How does a small protein hold on to a surface that asks for several kinds of chemistry at once? The target is S-adenosylmethionine decarboxylase proenzyme, an enzyme of polyamine synthesis, or possibly one domain of it. Its site has two parts. One is a strand from Lys103 to Lys111, whose backbone can pair with a neighbouring strand and whose side chains include both greasy and charged ones. The other is a loop where Ile114 and Ile115 sit close to polar Ser116 and positively charged Arg118, with Tyr2 also within reach.

Structures and outcomes alike are computed: a model scores predicted interfaces, and nothing here is measured.

Target sequence: MYALGTHLLIELKNCNPEILKDLESVKNILVDAAKKANATIISVNFHEFNPFGISGVVVIAESHLTIHTWPEYGFAAVDVFTCGETIKPEIAAQYIIEAFECKVPSIVEMKRGIISHRNEKLPHKVCHEELQVVY

The starting binder, a 91-residue minibinder, is the first parent. In its modelled complex, strand 1 pairs with the target strand through the backbones of Ala20, Lys22, Thr24 and Tyr26, while helix 1 lies over the loop, with Ile4 on Ile114 and Asp9 and Asp12 near Ser116 and Arg118. Phe61, from a binder loop, covers Glu109 and Lys111.

Starting binder sequence: MNAIEFLADFADEYGMYVNAVKITYYDEDEGKYKYIVILTVFDKDNKPKFEVIYKGDNLRFENFTATEDEDGNLYLKYKGKSELVKFEKFN

This is the structural model for those sequences.
């Protein structure tokens, strides 16, 4: 892979506002999305604002999921950032879209850390366990 | 060669960098998802050298390939389509 990670920026338009304002629902949706994507959850932190609106983060071993809700507009902004090949960020995105009953979703997928591997064939001097390069 | 792999190798050689973006959105009028891929190469001074915008159905990054002709011109091709998108050499 020539990218270190995949970052999904998800615009959840025309969602169910009753779901968007409910702290337990929002938290459970993101936690379940992370599990469905095969992510290992490290911690969660969710905050409810007055009069309503929720900001939350699910820290995963491979990166994070985040959300910010505006129930008054039926809108949420979601980040799904994943690294490695075993995590399926598109599964998390699809689950989140369905769980919030979003009618007009859009996703911007950005490849993060595009790097060349053209020089991996010629490592610098290393320890004795690899070829004779330590000398 | 996959287009992102090619551009990453080429950009690294010249101190440049690549942004690769795919936009997927639901079009209510057509009742379906639509897709846009944007590949942008920036020079070492953070200025865009060129940008390719490709619209299509069910786009995936891995289905883009890059080829180089004998004059060093770079072409982008989407697998499963006969369309080529030419762009000028970076240097």

Each trial makes two swaps in the current parent, so ask each time which of them could matter.

Trial 1: Glu13 and Tyr26

Q: Does E13Q/Y26D strengthen or weaken the complex with the target?

A: It weakens it, by a large predicted margin, and the parent stays. In the parent, Glu13 on helix 1 only grazes the target's Arg118, and Tyr26 on strand 1 forms a backbone hydrogen bond with Pro105. With both swaps in place the model settles on no trustworthy pose, so the new contacts are unknown. One plausible reason is that Asp26 sets a charge beside a nonpolar proline.

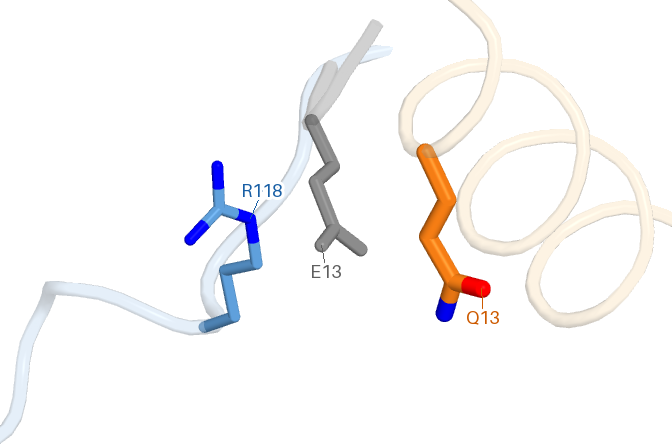
E13Q beside the target's Arg118, with the old side chain in gray, the new one in orange and the target in blue. These views use one predicted model apiece and draw its polar contacts as dashes; some don't hold up in repeat predictions, and the text doesn't count them.

Trial 2: Ala8 and Asp12

Q: How would you characterise the impact of A8F/D12W on the bound state?

A: The bound state is predicted to be destabilised, and the parent is kept. Both residues are on helix 1. Ala8 makes light contact with Ile114, Ile115 and Ser116; Phe8 reaches Tyr2 and Ile114 instead. Asp12 sits on Ser116 and forms a salt bridge with Arg118, whereas Trp12 keeps only the serine. The pose shifts, and Asp9 loses its contact with Arg118. The likely cost is that uncharged Trp cannot answer the arginine's positive charge.

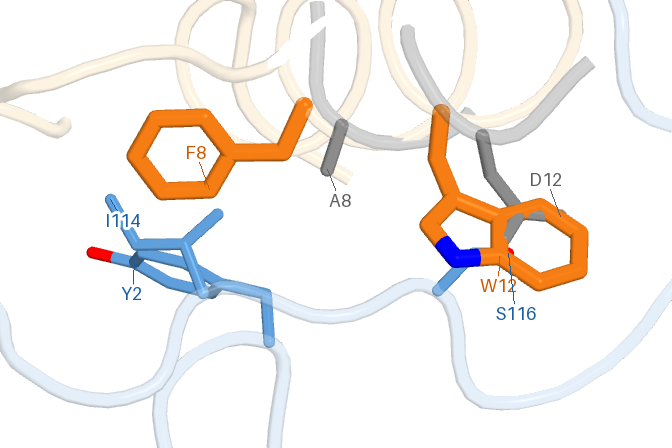
A8F and D12W near the target's Tyr2, Ile114 and Ser116.

Trial 3: Glu5 and Lys22

Q: Say we engineer E5L/K22L into the binder. Gain, loss, or no real change in binding?

A: A predicted loss, so the parent stands. On helix 1, Glu5 rests on Tyr2, and Leu5 adds His117. On strand 1, Lys22 pairs with Glu109 through its backbone and also forms a salt bridge with it. Leu22 keeps the backbone bond and some packing but, having no charge, gives up the salt bridge, which may explain part of the loss. The pose moves too: Asp9 gains a hydrogen bond to the backbone of His117, while Asp12 loses its salt bridge with Arg118.

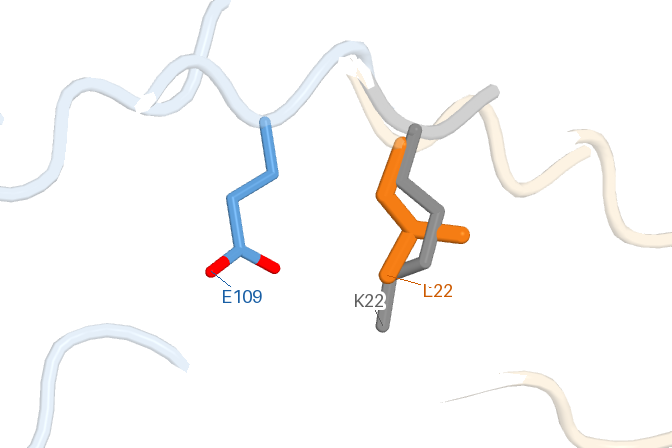
K22L beside the target's Glu109.

Trial 4: Glu5 and Phe61

Q: For binding to the target, is the E5V/F61D variant an upgrade or a downgrade?

A: A downgrade, and a large one by prediction; the parent is unchanged. Glu5 starts on Tyr2, and Phe61, in its loop, starts against Glu109 and Lys111. The model offers no reliable pose for the variant, so nothing can be said about what Val5 and Asp61 touch. A reasonable inference is that Asp61 brings a negative charge close to Glu109, which is also negative.

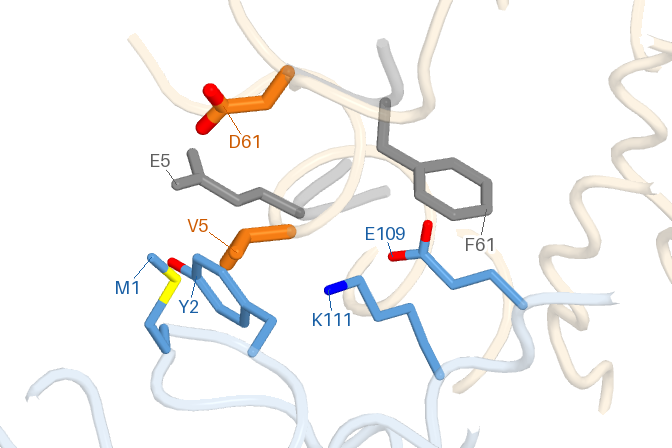
E5V and F61D, with the target's Tyr2, Glu109 and Lys111 among the residues drawn.

Trial 5: Glu13 and Phe61

Q: Can you tell whether E13D/F61S damages the interface between this binder and the target?

A: Yes, binding is predicted to suffer badly, and the parent is retained. Asp13 does gain a salt bridge with Arg118, but Asp12 loses its own. Ser61 leaves Glu109 and Lys111 and lands on the target's Val133. The whole pose shifts, bringing Ala3 and Phe6 of the binder onto the target's 131–133 stretch. Small, polar Ser probably cannot replace the broad aromatic surface of Phe61.

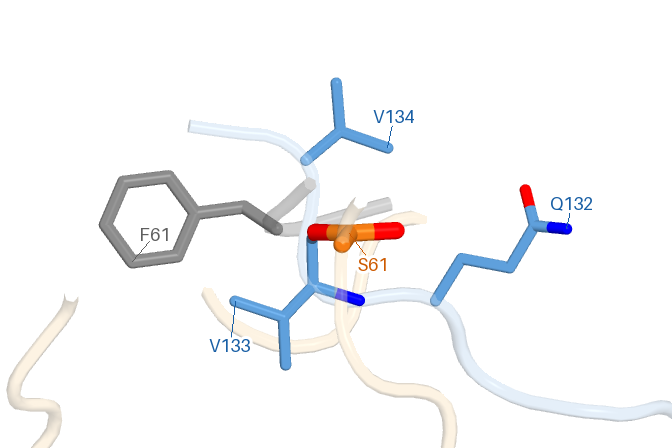
F61S near the target's Gln132, Val133 and Val134.

Trial 6: Ile4 and Lys22

Q: Does I4L/K22Y strengthen or weaken the complex with the target?

A: It weakens it, with a large predicted drop, so the parent remains. On helix 1, Ile4 packs against Ile114, while Leu4 turns to Tyr2 and Lys111. On strand 1, Tyr22 keeps the backbone hydrogen bond with Glu109 but loses the side-chain packing and the salt bridge. Nearby, Ile23 picks up Val108 as Val21 lets go of Met110. Tyr carries no positive charge to offer Glu109, a likely part of the problem.

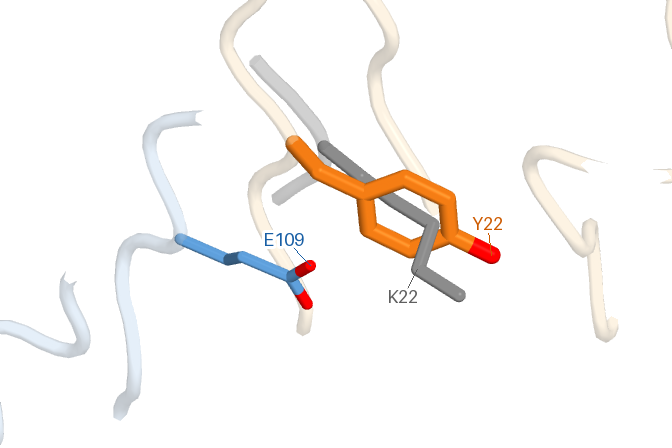
K22Y beside the target's Glu109.

Trial 7: Ile4 and Lys22 again

Q: How would you characterise the impact of I4L/K22M on the bound state?

A: It is predicted to be destabilised, though less severely than in the previous trial, and the parent holds. Leu4 again leaves Ile114, this time for Lys111 alone. Met22 keeps the backbone bond to Glu109 and loses the salt bridge and packing. Since I4L is common to both trials, the comparison suggests that Met is tolerated better than Tyr at position 22, at least beside Leu4. Both lack the charge of Lys.

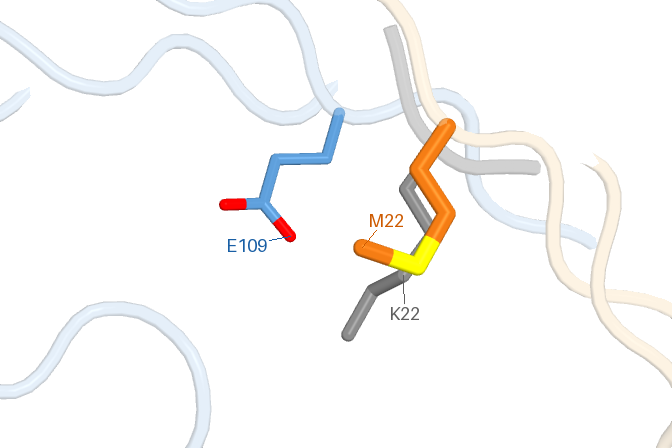
K22M beside the target's Glu109.

Trial 8: Val18 and Ala20

Q: Say we put V18F/A20S into strand 1. Gain, loss, or no real change in binding?

A: A loss, predicted to be large, and the parent carries on. Phe18 still meets Ile114, as Val18 does. Ala20 pairs with Lys111 through its backbone, but Ser20 loses that bond and keeps only faint contacts. The pose shifts: Ile4 comes off Ile114, Asp9 moves to the target's Leu122 and Ile23 meets Val108. Perhaps the bulkier Phe18 crowds the site, though the trial cannot separate the two swaps.

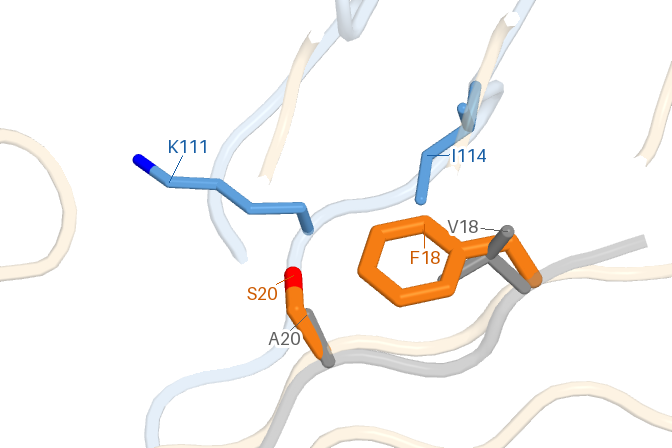
V18F and A20S near the target's Lys111 and Ile114.

Trial 9: Ala8 and Glu13

Q: For binding to the target, is the A8K/E13K variant an upgrade or a downgrade?

A: A predicted downgrade; the parent stays. Lys8 looks busy, packing on Ile114 and Ile115 and hydrogen bonding to the backbone of Ile115. Lys13 has no lasting contact. Around them, Asp9 loses both Ser116 and Arg118, and Asp12 exchanges its salt bridge with Arg118 for a hydrogen bond to Ser116. Two added positive charges near a positive arginine are probably unwelcome.

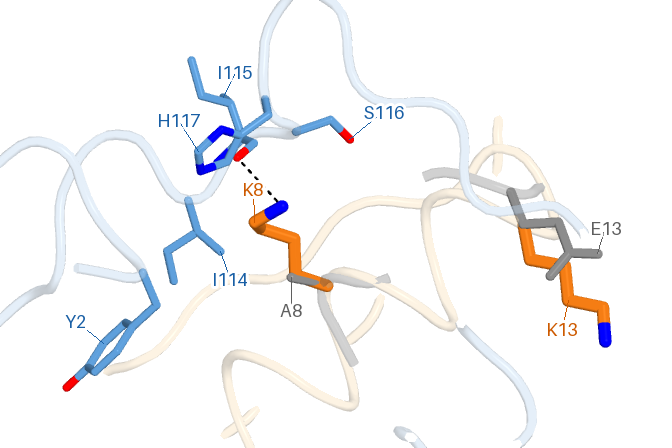
A8K and E13K, with the target's Ile114, Ile115 and Ser116 among the residues drawn.

Trial 10: Asp9 and Asp12

Q: Can you tell whether D9E/D12I damages the interface between this binder and the target?

A: Yes, binding is expected to suffer greatly, and the parent is not replaced. Asp9 hydrogen bonds to Ser116 and touches Arg118; Glu9, one carbon longer, only packs on Ser116. Ile12 gains Ile115 and keeps Ser116, but the salt bridge with Arg118 is gone. The pose also shifts, and Tyr33 on strand 2 comes away from Pro105. Greasy Ile12 presumably leaves the arginine's charge unanswered.

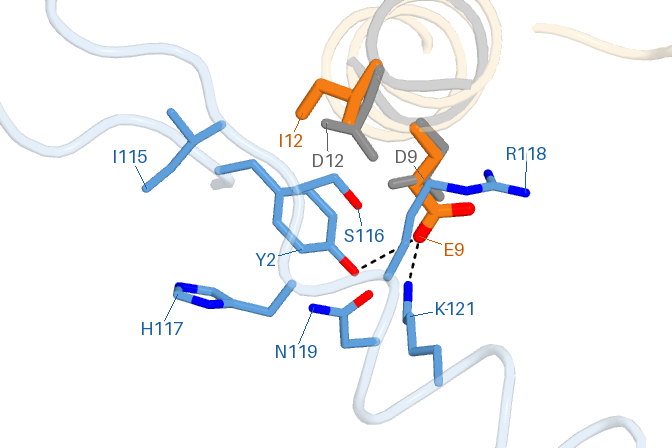
D9E and D12I near the target's Ile115, Ser116 and Arg118.

Trial 11: Lys22 and Tyr25

Q: Does K22S/Y25I strengthen or weaken the complex with the target?

A: It weakens it, by a wide predicted margin, and the parent survives. In the parent, Lys22 holds Glu109 through both backbone and side chain, and its strand neighbour Tyr25 packs on Ser106. No dependable pose emerges for the variant, so the fate of those contacts is unknown. Ser22 is short and uncharged, so it likely cannot make up for the lost lysine.

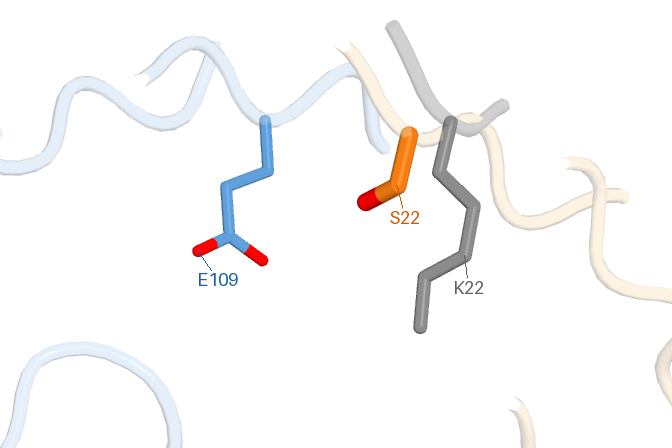
K22S beside the target's Glu109.

Trial 12: Phe42 and Phe50

Q: How would you characterise the impact of F42L/F50Y on the bound state?

A: The bound state is predicted to be stabilised. Both swaps are carried forward, and this variant becomes the parent. Yet Phe42 on strand 2 and Phe50 on strand 3 have no steady contact with the target, and neither do Leu42 and Tyr50. The contacts therefore do not explain the gain. An effect within the binder's own fold is possible, but nothing here shows it.

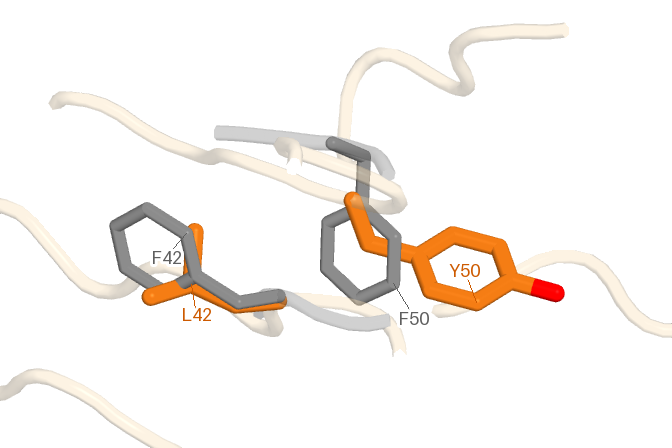
F42L and F50Y, with no target residue close enough to be drawn.

Trial 13: Ala8 and Val21

Q: Say we build A8T/V21M into this new parent. Gain, loss, or no real change in binding?

A: A predicted loss, so the parent keeps its place. Taken alone, the new side chains seem to gain: Thr8 packs on Ile114 and Ile115, and Met21 on strand 1 adds Val108 to Met110. But Asp9 loses Ser116 and Arg118, with only a new hydrogen bond from Asp12 to Ser116 in return. It may be that larger side chains here disturb the acidic contacts next door.

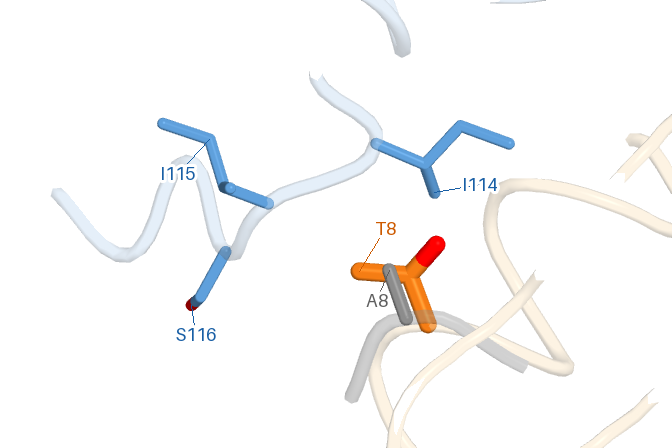
A8T near the target's Ile114, Ile115 and Ser116.

Trial 14: Asn19 and Tyr26

Q: For binding to the target, is the N19Q/Y26L variant an upgrade or a downgrade?

A: An upgrade, by prediction. Both swaps join F42L/F50Y in the new parent. Asn19 on strand 1 has no steady target contact, and Gln19 makes only a faint one with Met110. Tyr26 packs on Pro105 in the parent's model; Leu26 does the same and also shows a backbone hydrogen bond with it. Nonpolar Leu is a sensible match for proline, though the trial cannot say which swap earns the gain.

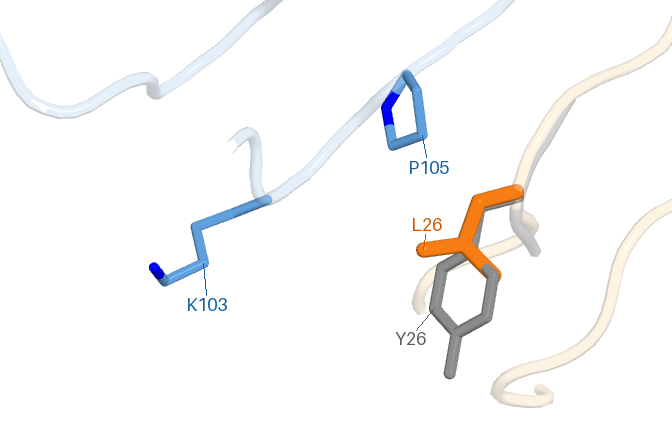
Y26L near the target's Lys103 and Pro105.

Trial 15: Asp12 and Glu13

Q: Can you tell whether D12Q/E13Q damages the interface between this binder and the target?

A: Yes, binding is predicted to suffer heavily, and the parent stays. Asp12 packs on Ser116 and forms the salt bridge with Arg118, with Glu13 lightly touching the same arginine. The model finds no pose worth trusting for the variant. The swaps keep the side chains polar but remove two negative charges near Arg118, which is the likeliest reason.

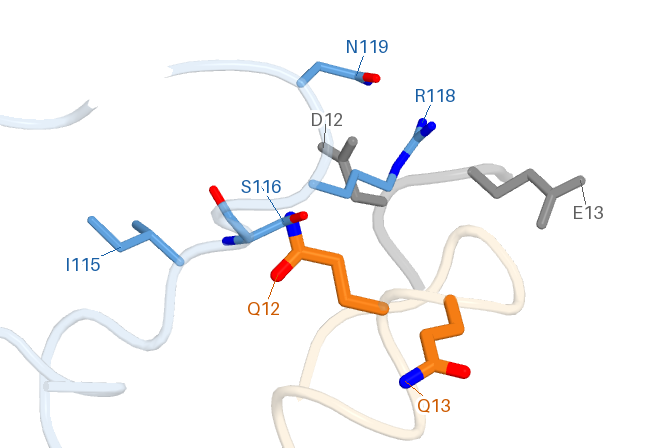
D12Q and E13Q, with the target's Ser116 and Arg118 among the residues drawn.

Trial 16: Glu5 and Phe61

Q: Does E5L/F61Y strengthen or weaken the complex with the target?

A: It weakens it, and the predicted fall is large; the parent stands. The contacts suggest otherwise. Leu5 keeps Tyr2 and adds His117, Tyr61 keeps Glu109 and Lys111 and adds a hydrogen bond to the backbone of Glu109, and Asp9 gains one to the backbone of His117. Nothing listed is lost, so the contacts do not account for the result. More contacts need not mean a better prediction.

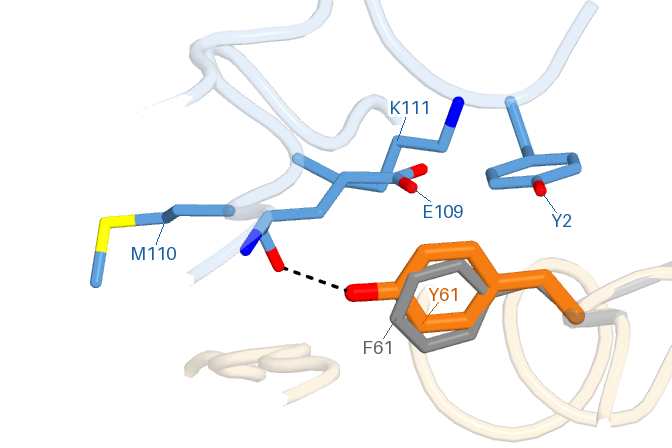
F61Y, with the target's Glu109 and Lys111 among the residues drawn.

Trial 17: Tyr33 and Glu62

Q: How would you characterise the impact of Y33G/E62N on the bound state?

A: It is predicted to be strongly destabilised, and the parent is unchanged. Tyr33 on strand 2 packs on Pro105, while Glu62, in the loop beside Phe61, just grazes Tyr2. The variant has no pose the model can vouch for. Gly33 has no side chain to cover the proline, which probably contributes.

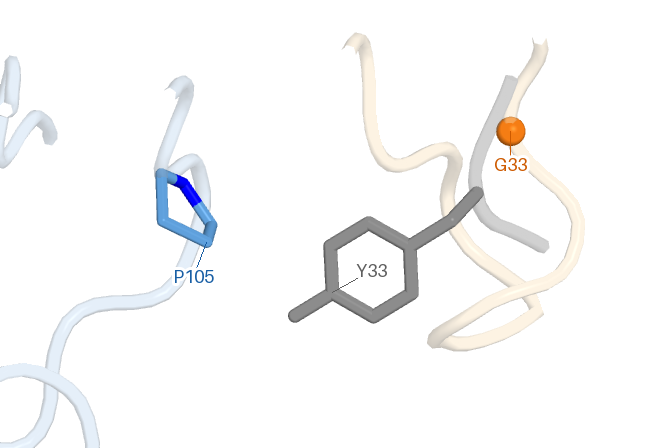
Y33G near the target's Pro105.

Trial 18: Ile4 and Phe61

Q: Say we engineer I4V/F61Y into the binder. Gain, loss, or no real change in binding?

A: A loss, by prediction, and the parent remains as it was. Val4 keeps both of Ile4's partners, Tyr2 and Ile114. Tyr61 holds Lys111 but trades Glu109 for Tyr2. Val is slightly smaller than Ile, so it may fill the space less well, but the contacts give no firm explanation.

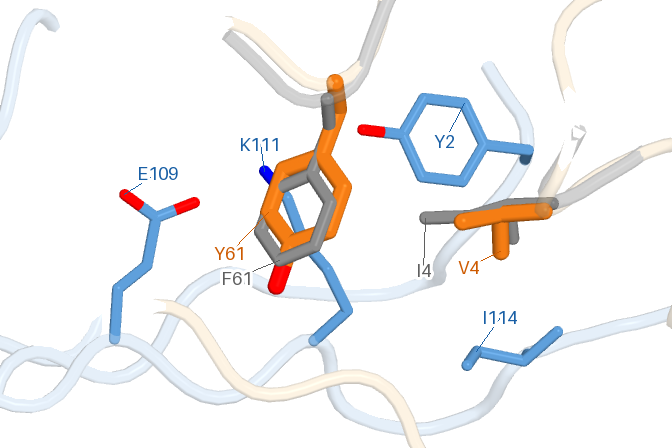
I4V and F61Y near the target's Tyr2, Glu109, Lys111 and Ile114.

The best design

The last parent is the overall best, carrying F42L/F50Y and N19Q/Y26L. It is predicted to be far better than the starting binder, with a confident modelled interface.

Final binder sequence: MNAIEFLADFADEYGMYVQAVKITYLDEDEGKYKYIVILTVLDKDNKPKYEVIYKGDNLRFENFTATEDEDGNLYLKYKGKSELVKFEKFN

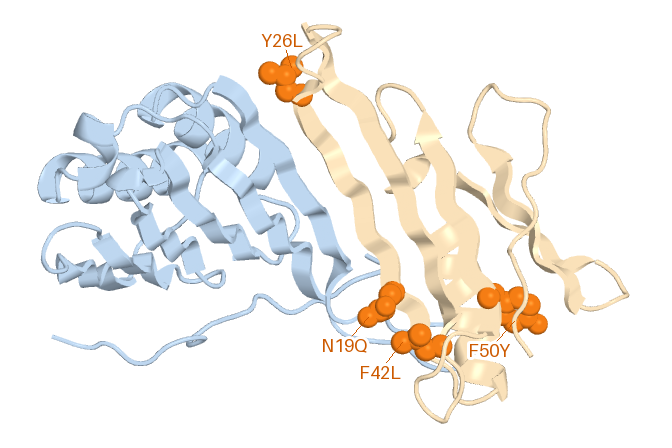
The whole final complex, with the target in pale blue, the binder in pale orange and the side chains that differ from the start as orange spheres.

What this target wants from a binder

Q: So which positions carry the interface, and what does each need?

A: Start with strand 1. The predictions favor keeping its backbone pairing with the target strand through Ala20, Lys22, Thr24 and Leu26. At position 22 they favor a positive side chain facing Glu109: Leu, Tyr, Met and Ser all fare worse, though always beside a second swap. Near Pro105 they favor nonpolar or aromatic cover, with Leu at 26 and Tyr at 33; Asp26 and Gly33 both appear in much poorer variants.

On helix 1, the predictions favor acids at 9 and 12, close to Ser116 and Arg118. Every replacement of Asp12 does worse, and even Glu in place of Asp9 belongs to a losing pair. Ile at 4 suits Ile114, and small Ala at 8 appears safer than Phe, Lys or Thr. Phe61 is best left alone, since Asp, Ser and Tyr all accompany losses.

Q: And what should a designer avoid?

A: The predictions speak against removing charge opposite Glu109 or Arg118, and against crowding the helix for the sake of one extra contact. They also counsel humility. Every trial pairs two swaps, so the blame and credit above stay provisional, and one of the two gains comes from residues that never steadily touch the target.